# A helical minibinder against the monooxygenase HmoB

The binder covers a surface of its target where strands, helices and long loops meet, bringing together aromatic, aliphatic and charged side chains. The target is the heme-degrading monooxygenase HmoB from Planococcaceae, possibly represented here by a single domain. The binder has 74 residues and makes most of its contacts through its third helix.

Target sequence: MNLFMTTGTYEFMKKMREKHPQETMVLMQGENTTLLLHETEGKTIFQTPRRYEVVDGTGTFKEKGFFVMNHIPVTDEGRPIFEHRFKNRAGAVENEPGYVAFRVLRPVDSDTYVVLTEWESPAFYEKWKESQAFSKAHETQADAPAEKRQHIFSGSSYITMYKAKPEEK

Starting binder: DRELIEKMKELLEAMYNANYERGDRIAEEIIELLKRRSGGDEEVLDVAYDFINIGIFFIKDIYKELRDLVDRLQ

Computed backbone of the complex, before any changes:
Amino acid sequence: MNLFMTTGTYEFMKKMREKHPQETMVLMQGENTTLLLHETEGKTIFQTPRRYEVVDGTGTFKEKGFFVMNHIPVTDEGRPIFEHRFKNRAGAVENEPGYVAFRVLRPVDSDTYVVLTEWESPAFYEKWKESQAFSKAHETQADAPAEKRQHIFSGSSYITMYKAKPEEK
Amino acid sequence: DRELIEKMKELLEAMYNANYERGDRIAEEIIELLKRRSGGDEEVLDVAYDFINIGIFFIKDIYKELRDLVDRLQ
């Protein structure tokens, strides 16, 4: 499974999605950016795509949700370790209220992974973040052995957020 | 080192309360402190990078690892 992203004006991205109604495409609006996401087994239709391989994921995208993308720079040596950590954690987020979708995106032409979540609304994303506080959670589990003291990140991550824009009918 | 241990304890408090903004600032301070010291603790450095890059996905695991490090270094 491949995933491609491109940016442009809202009208241009909207028309591009309309031309491909059988493709899985999500139009989304950030603070100063309009982004079109395309998930397919096939090739991109974008002229200047950001290119990813889907290495893990659950859920089906909704064209109406709230998207959060964590952009995480990873060293070449760190890639298998990074992907392994997320394979063991992907199920946890899928049990959260308002969860829609999750993806771990391996970059094709860069060092920066994207871990993508979709939520029914921004409020559900905020509730998920808050639910991680120890004062609100029951502590129970026996600790897994701490391991892996591997320097796997090539820099600091950043977050981008988008509101998906459904087709008007 | 006392300054490092104090920063690690501040990060533990931020994680305990899911205060990601404060936690990120503290983790960056830890990274800068260790960079200025040739021969920092690699485990502490790795925990700080883990929090900044993947903390929201693994905060409970990172918290436990950092707490164990504080206990060992005190």

All structures and binding effects below are model predictions, not experimental findings. Each mutant is made from the running best, initially the starting binder, and every substitution is in the binder.

## 1. E43D, N53D and K64L

The predicted effect of E43D, N53D and K64L on binding, judged against the running best, is a large reduction. The mutant has no reliable placement. In the starting binder, Asn53 lies against the target's Ile72, Phe153 and Ser157 and hydrogen-bonds to the backbone of Gly155 and Ser157. Aspartate has the same shape but no donor group. Leu64 also forfeits the salt bridge to target Asp143, whereas binder Glu43 only grazes Arg149.

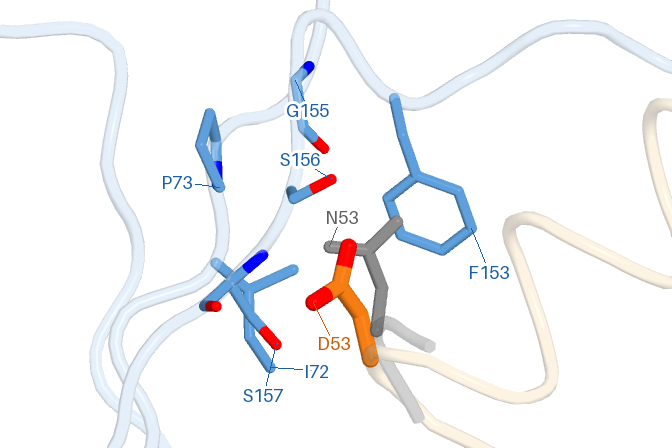
N53D laid onto the earlier pose near target Ile72, Gly155 and Ser157, with the old side chain gray, the new one orange and target residues blue. In every panel, a dashed line is a polar contact in that particular model; the description keeps to bonds found in a majority of the models.

## 2. A18N and N53D

The A18N, N53D mutant is predicted to bind far more weakly than the running best. Its position on the target is uncertain. Asparagine enlarges a binder loop residue that rests on target Ala133. The recurrence of Asp53 suggests that charge is unwelcome at that position, although it is not tested alone.

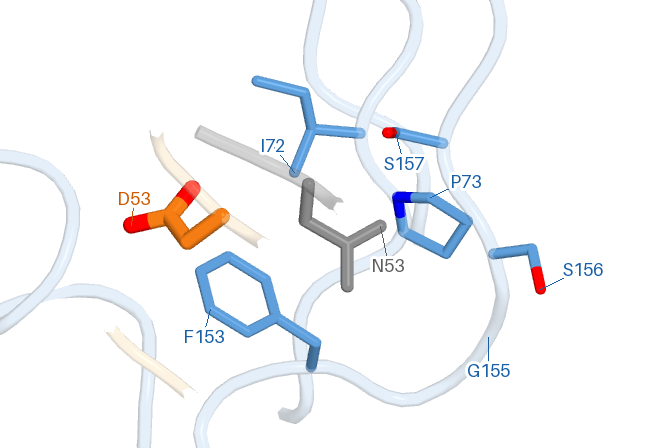
N53D beside target Phe153, Gly155 and Ser157.

## 3. D46L and D50M

With D46L and D50M, predicted binding worsens sharply. No dependable complex emerges. Binder Asp46 normally lies against target Arg149, and Asp50 forms a salt bridge with target Arg85. Hydrophobic replacements probably leave this basic patch without countercharge.

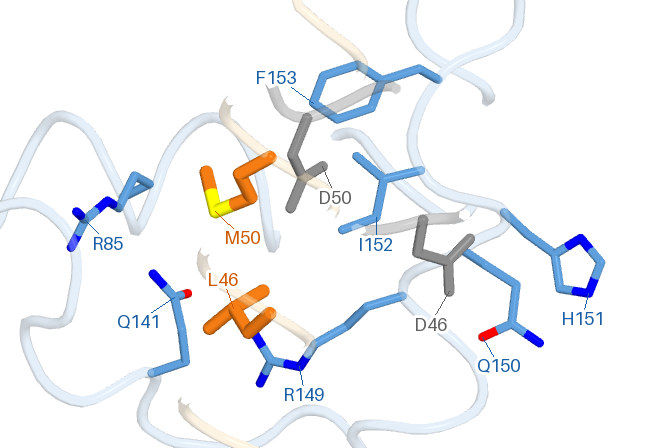
D50M and D46L near target Arg85, Arg149 and His151.

## 4. E43D and K60I

The computed effect of E43D and K60I is a large loss of binding. The model cannot settle on a pose. Binder Glu43 scarcely reaches target Arg149, but Lys60 packs against target Phe134. A long, flexible lysine can lie along an aromatic ring in a way that branched isoleucine may not.

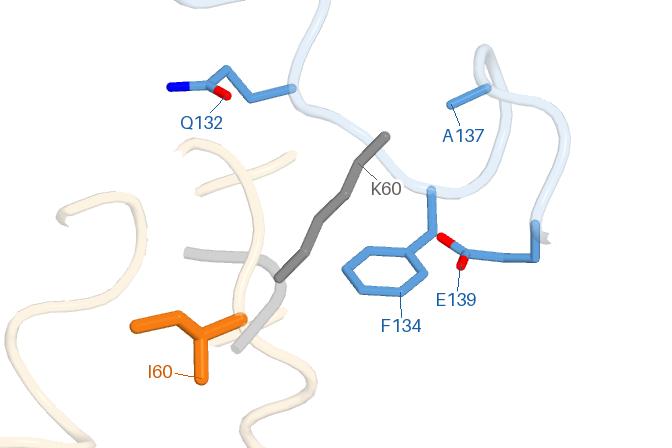
K60I laid onto the earlier pose near target Gln132 and Phe134.

## 5. F58W

Against the running best, the F58W mutant is predicted to bind more weakly. Binder Phe58 touches the target's Arg85, Phe86 and Arg89; tryptophan keeps the arginines but loses Phe86. Elsewhere, the backbone hydrogen bond to target Phe134 passes from binder Tyr16 to Met15, and Tyr16 bonds to Ser135 instead. Binder Tyr20 trades packing on target Lys129 for a bond to the Gln132 backbone, and binder Lys60 leaves Phe134. The larger ring appears to shift the whole fit.

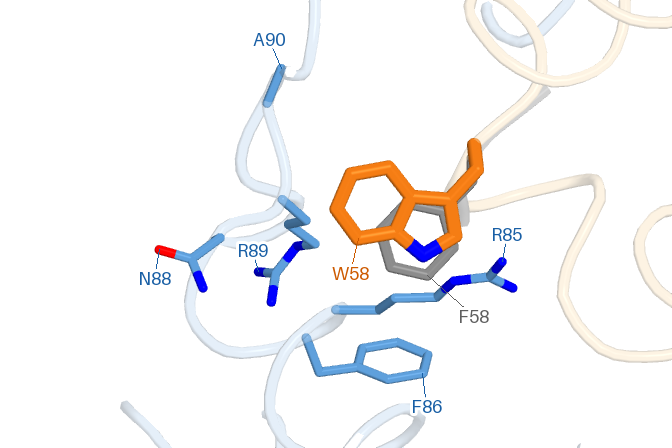
F58W beside target Arg85, Phe86 and Arg89.

## 6. N53H, I59E and Y63G

With N53H, I59E and Y63G, modelled binding deteriorates greatly. The resulting pose is unreliable. Histidine alters the hydrogen-bonding geometry of binder Asn53, glutamate puts charge where Ile59 meets target Gln132, and glycine removes the ring that touches target Phe134. Glycine may also destabilize the helix.

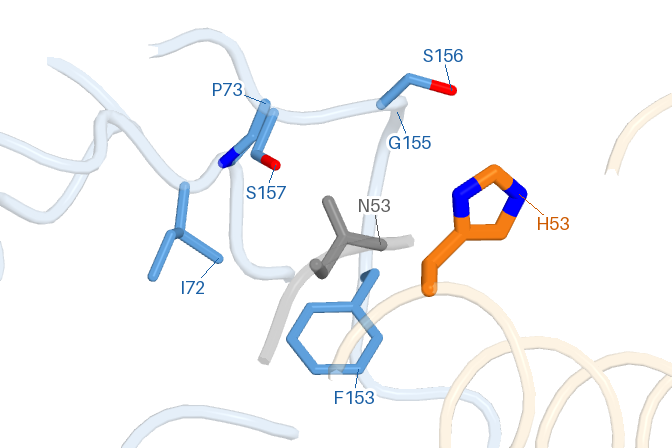
N53H laid onto the earlier pose near target Ile72, Phe153 and Gly155.

## 7. K60L

The predicted effect of K60L is a large reduction in binding. This substitution alone leaves the binder without a convincing placement. Leucine might seem a natural partner for target Phe134, yet it fares as poorly as the mutant containing Ile60. Lysine's reach or charge probably matters, though its packing contact does not reveal which.

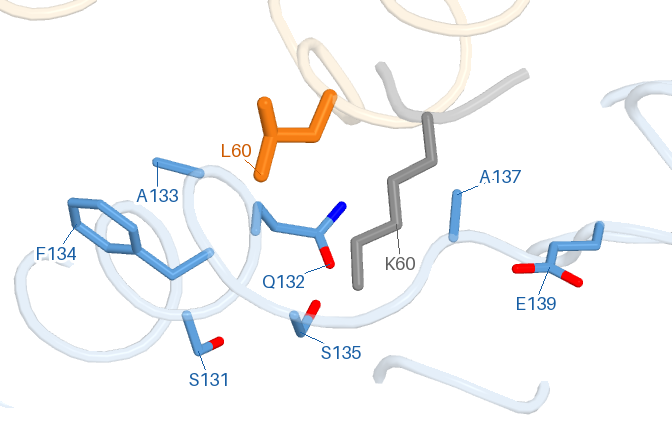
K60L near target Gln132, Phe134 and Glu139.

## 8. D46L, D50L and Y63K

The D46L, D50L, Y63K mutant is expected to bind much more weakly than the running best. No clear docking arrangement results. The binder again loses the carboxylates facing target Arg149 and Arg85, and also the aromatic contact with Phe134. This is consistent with a need for acidic partners, though Y63K may contribute.

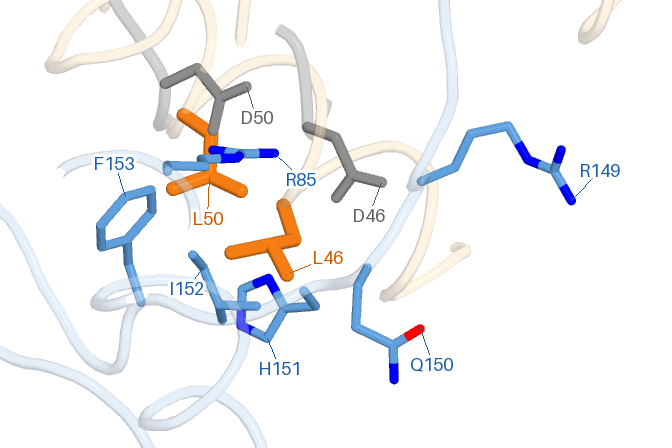
D50L and D46L laid onto the earlier pose near target Arg85 and Arg149.

## 9. F57D

With F57D, predicted binding falls steeply. The complex is no longer well defined. Binder Phe57 sits among the target's Asn70, Phe86, Val115 and Trp128. Aspartate would leave this largely nonpolar pocket underfilled and bury a charge that is costly to strip of water.

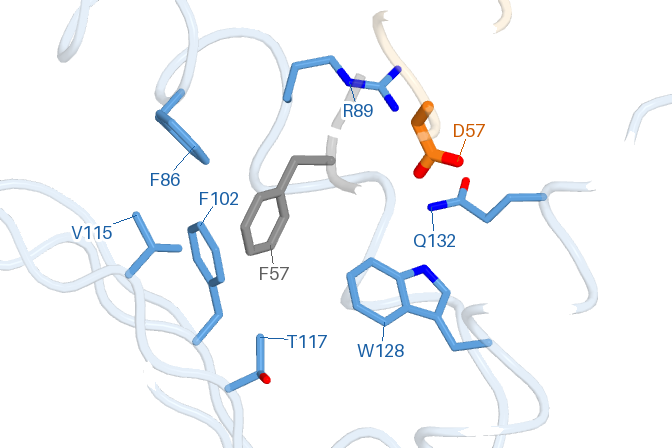
F57D laid onto the earlier pose among target Phe86, Val115 and Trp128.

## 10. N53Q, F58Y and Y63W

The modelled effect of N53Q, F58Y and Y63W is a large drop in binding. No trustworthy pose is found, although each substitution is chemically conservative. Each also adds bulk: at binder position 53 against the target backbone, at 58 against target Phe86, and at 63 against target Phe134. Crowding is plausible, but its source is not isolated.

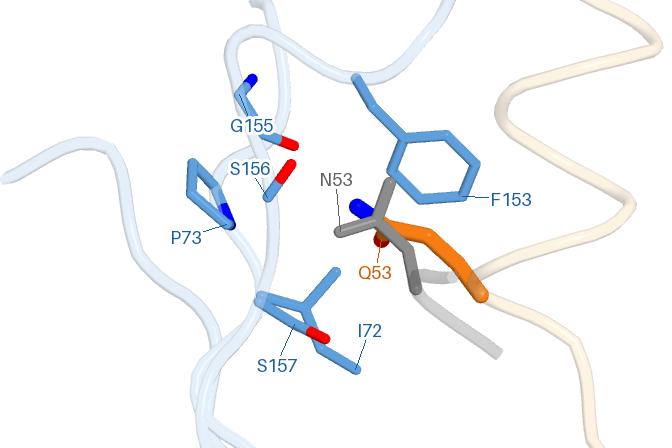
N53Q laid onto the earlier pose near target Phe153, Gly155 and Ser157.

## 11. Y16L, F58W and K60Y

Compared with the running best, the Y16L, F58W, K60Y mutant is predicted to bind far more weakly. Its placement is unresolved. F58W is unfavorable alone, and the further loss may come from replacing both Tyr16 and Lys60, binder residues that pack on target Phe134.

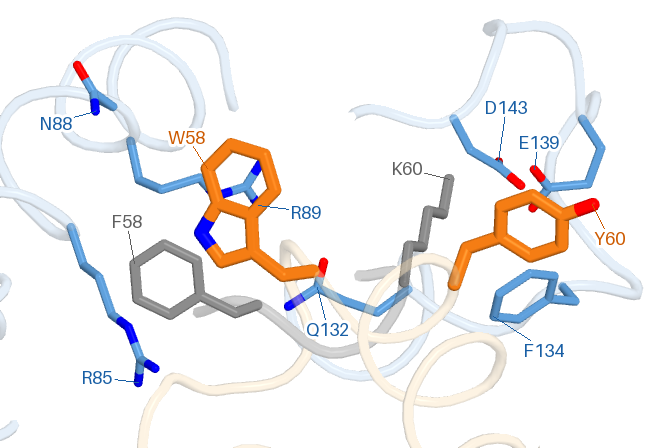
F58W and K60Y laid onto the earlier pose near target Arg85, Arg89 and Phe134.

## 12. Y20F

With Y20F, predicted binding improves, and this mutant becomes the running best. Both rings, on the binder's second helix, pack against target Lys129, so the contacts do not explain the gain. Possibly the tyrosine hydroxyl carries a desolvation cost without a compensating bond.

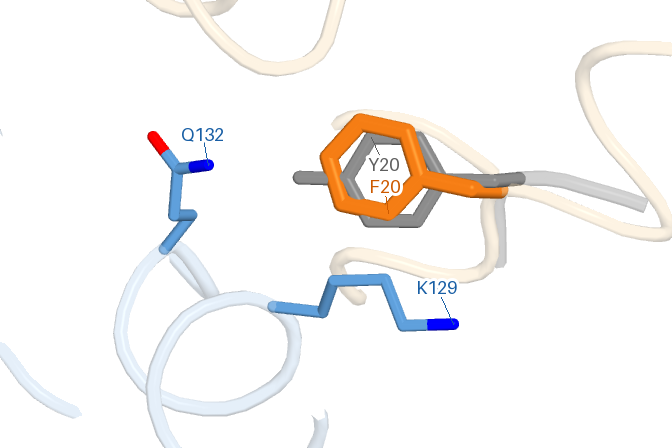
Y20F beside target Lys129 and Gln132.

## 13. Y16R, N19D and K64R

The predicted effect of Y16R, N19D and K64R is an improvement, and all three join Y20F in the running best. Binder Arg16, on the first helix, retains the backbone hydrogen bond and packing with target Phe134 and also reaches Lys136. Binder Arg64 packs on target Ala142, which Lys64 only brushes in the preceding design. The unchanged Tyr63 gains packing and a hydrogen bond with target Glu139. Binder loop position 19 has no steady contact before or after. Broader coverage may explain the gain, but no single substitution can be credited.

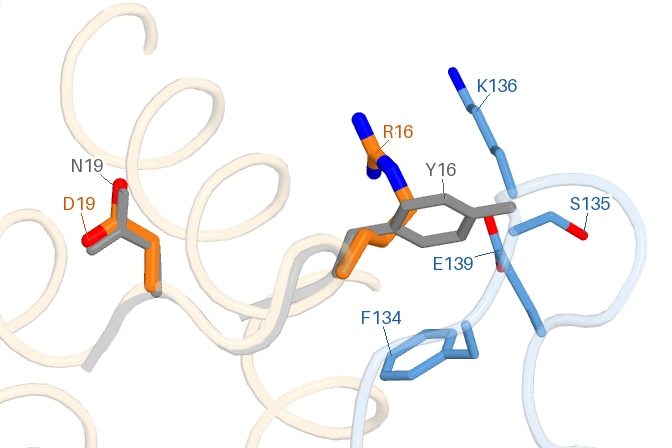
Y16R and N19D with target Phe134, Lys136 and Glu139.

## 14. R16Q, F57V and Y63H

The R16Q, F57V, Y63H mutant is computed to bind much more weakly than the running best. The model gives no firm pose. Valine preserves the hydrophobicity of binder Phe57 but probably cannot span the pocket between target Phe86 and Trp128. The other substitutions shorten binder side chains that reach target Lys136 and Glu139.

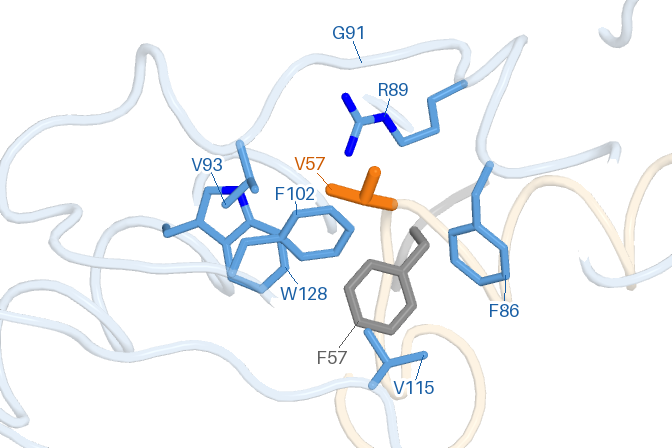
F57V among target Phe86, Val115 and Trp128.

## 15. R16K, V47D and F58Y

With R16K, V47D and F58Y, expected binding worsens greatly. The pose is again doubtful. Lysine keeps the charge of binder Arg16 but loses its flat guanidinium, and Tyr58 adds a hydroxyl near target Phe86 and Arg89. Binder Val47 has no steady target contact, though aspartate there could weaken the third helix. These effects cannot be separated.

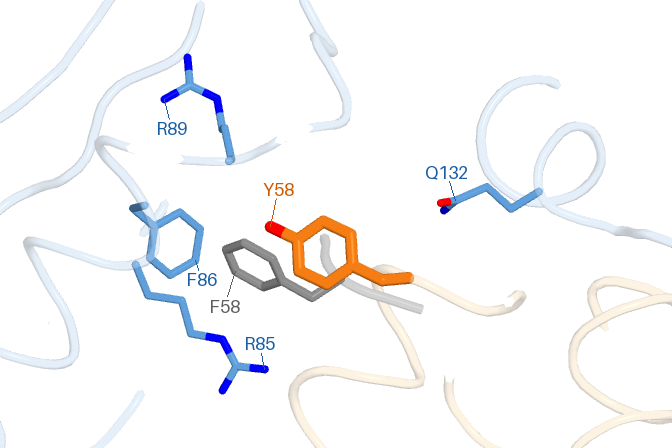
F58Y laid onto the earlier pose near target Arg85, Phe86 and Arg89.

## 16. E65R

The predicted effect of E65R is about neutral, and the running best is retained. Binder Glu65 only skims target Arg85, and arginine makes no lasting contact. Reversing a charge seems to matter little when neither side chain engages the target.

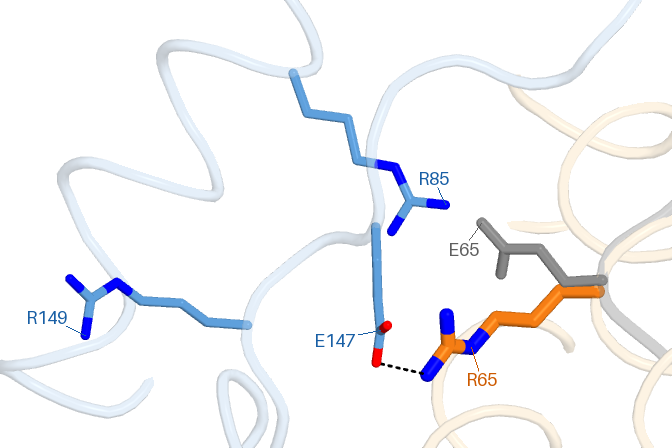
E65R near target Arg85 and Arg149.

## 17. N17F and E65S

Against the running best, the N17F, E65S mutant is predicted to bind more tightly, and both substitutions are carried forward. Binder Ser65 hydrogen-bonds to and packs against target Arg149, while Ile54 loses its contact with target Arg85. Binder Phe17, like the asparagine it replaces, only grazes target Ala133. A small hydroxyl may admit Arg149 where glutamate and arginine do not, but Phe17 could also contribute.

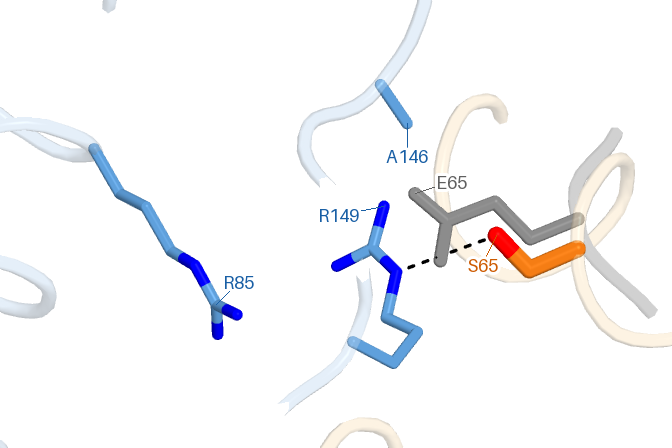
E65S with target Arg85, Ala146 and Arg149.

## 18. F57Y and I62Q

With F57Y and I62Q, predicted binding declines sharply, and the running best stands. The mutant cannot be placed with confidence. Binder Ile62 hardly touches target Arg149, although it may support the binder's fold. The likelier cause is the hydroxyl that Tyr57 brings into the target pocket lined by Phe86, Val115 and Trp128.

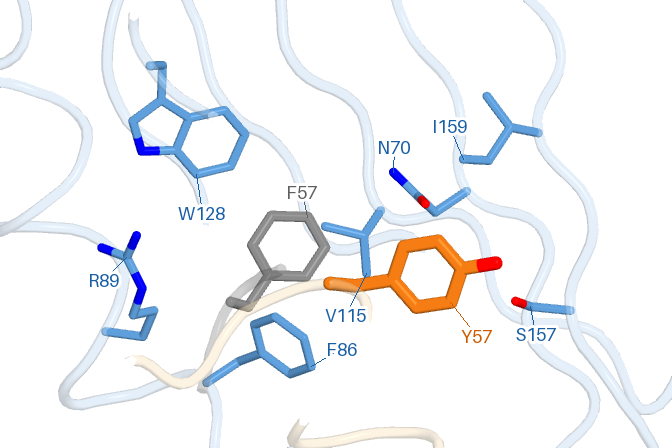
F57Y laid onto the earlier pose among target Asn70, Phe86, Val115 and Trp128.

## The final design and what the target favors

The best design overall is mutant 17, carrying Y16R, N17F, N19D, Y20F, K64R and E65S. It is predicted to bind far better than the starting binder, with a confidently modelled interface.

Final binder: DRELIEKMKELLEAMRFADFERGDRIAEEIIELLKRRSGGDEEVLDVAYDFINIGIFFIKDIYRSLRDLVDRLQ

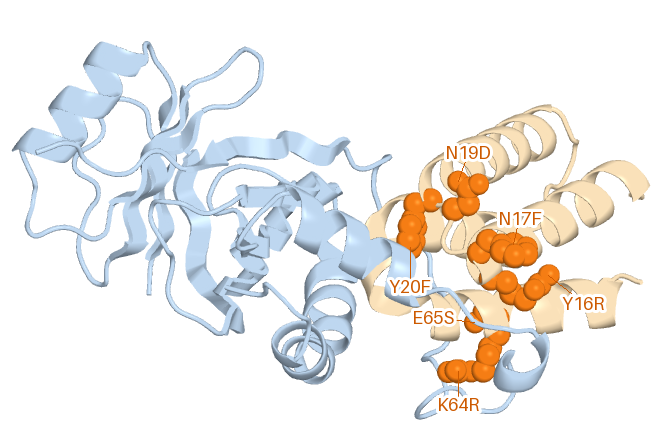
The final complex, with the target pale blue, the binder pale orange and side chains that differ from the start as orange spheres.

The predictions favor preserving the center of the binder's third helix. Phe57 fills the target pocket around Phe86, Val115 and Trp128, and Phe58 lies against target Arg85, Phe86 and Arg89, with binder Ile54 and Ile56 packing alongside. Binder Asn53 supplies a short, neutral amide to the target backbone at Gly155 and Ser157. Acidic binder residues at 46 and 50 suit the basic patch, where Asp50 finally pairs with both target Arg85 and Arg149.

At the margins, the models favor phenylalanine at binder position 20 against target Lys129, and Lys60 and Tyr63 against target Phe134, with Tyr63 also bonding to Glu139. Binder Arg16 beside target Phe134 and Lys136, and Ser65 beside Arg149, are supported only in combination with other substitutions.

The clearest things to avoid in the binder are charge at 57, tryptophan at 58 and leucine at 60. Mutants with several substitutions also argue against replacing Asn53, shrinking or hydroxylating Phe57, and making the acidic pair hydrophobic. The predicted gains come from adjusting the rim while leaving the central side chains intact.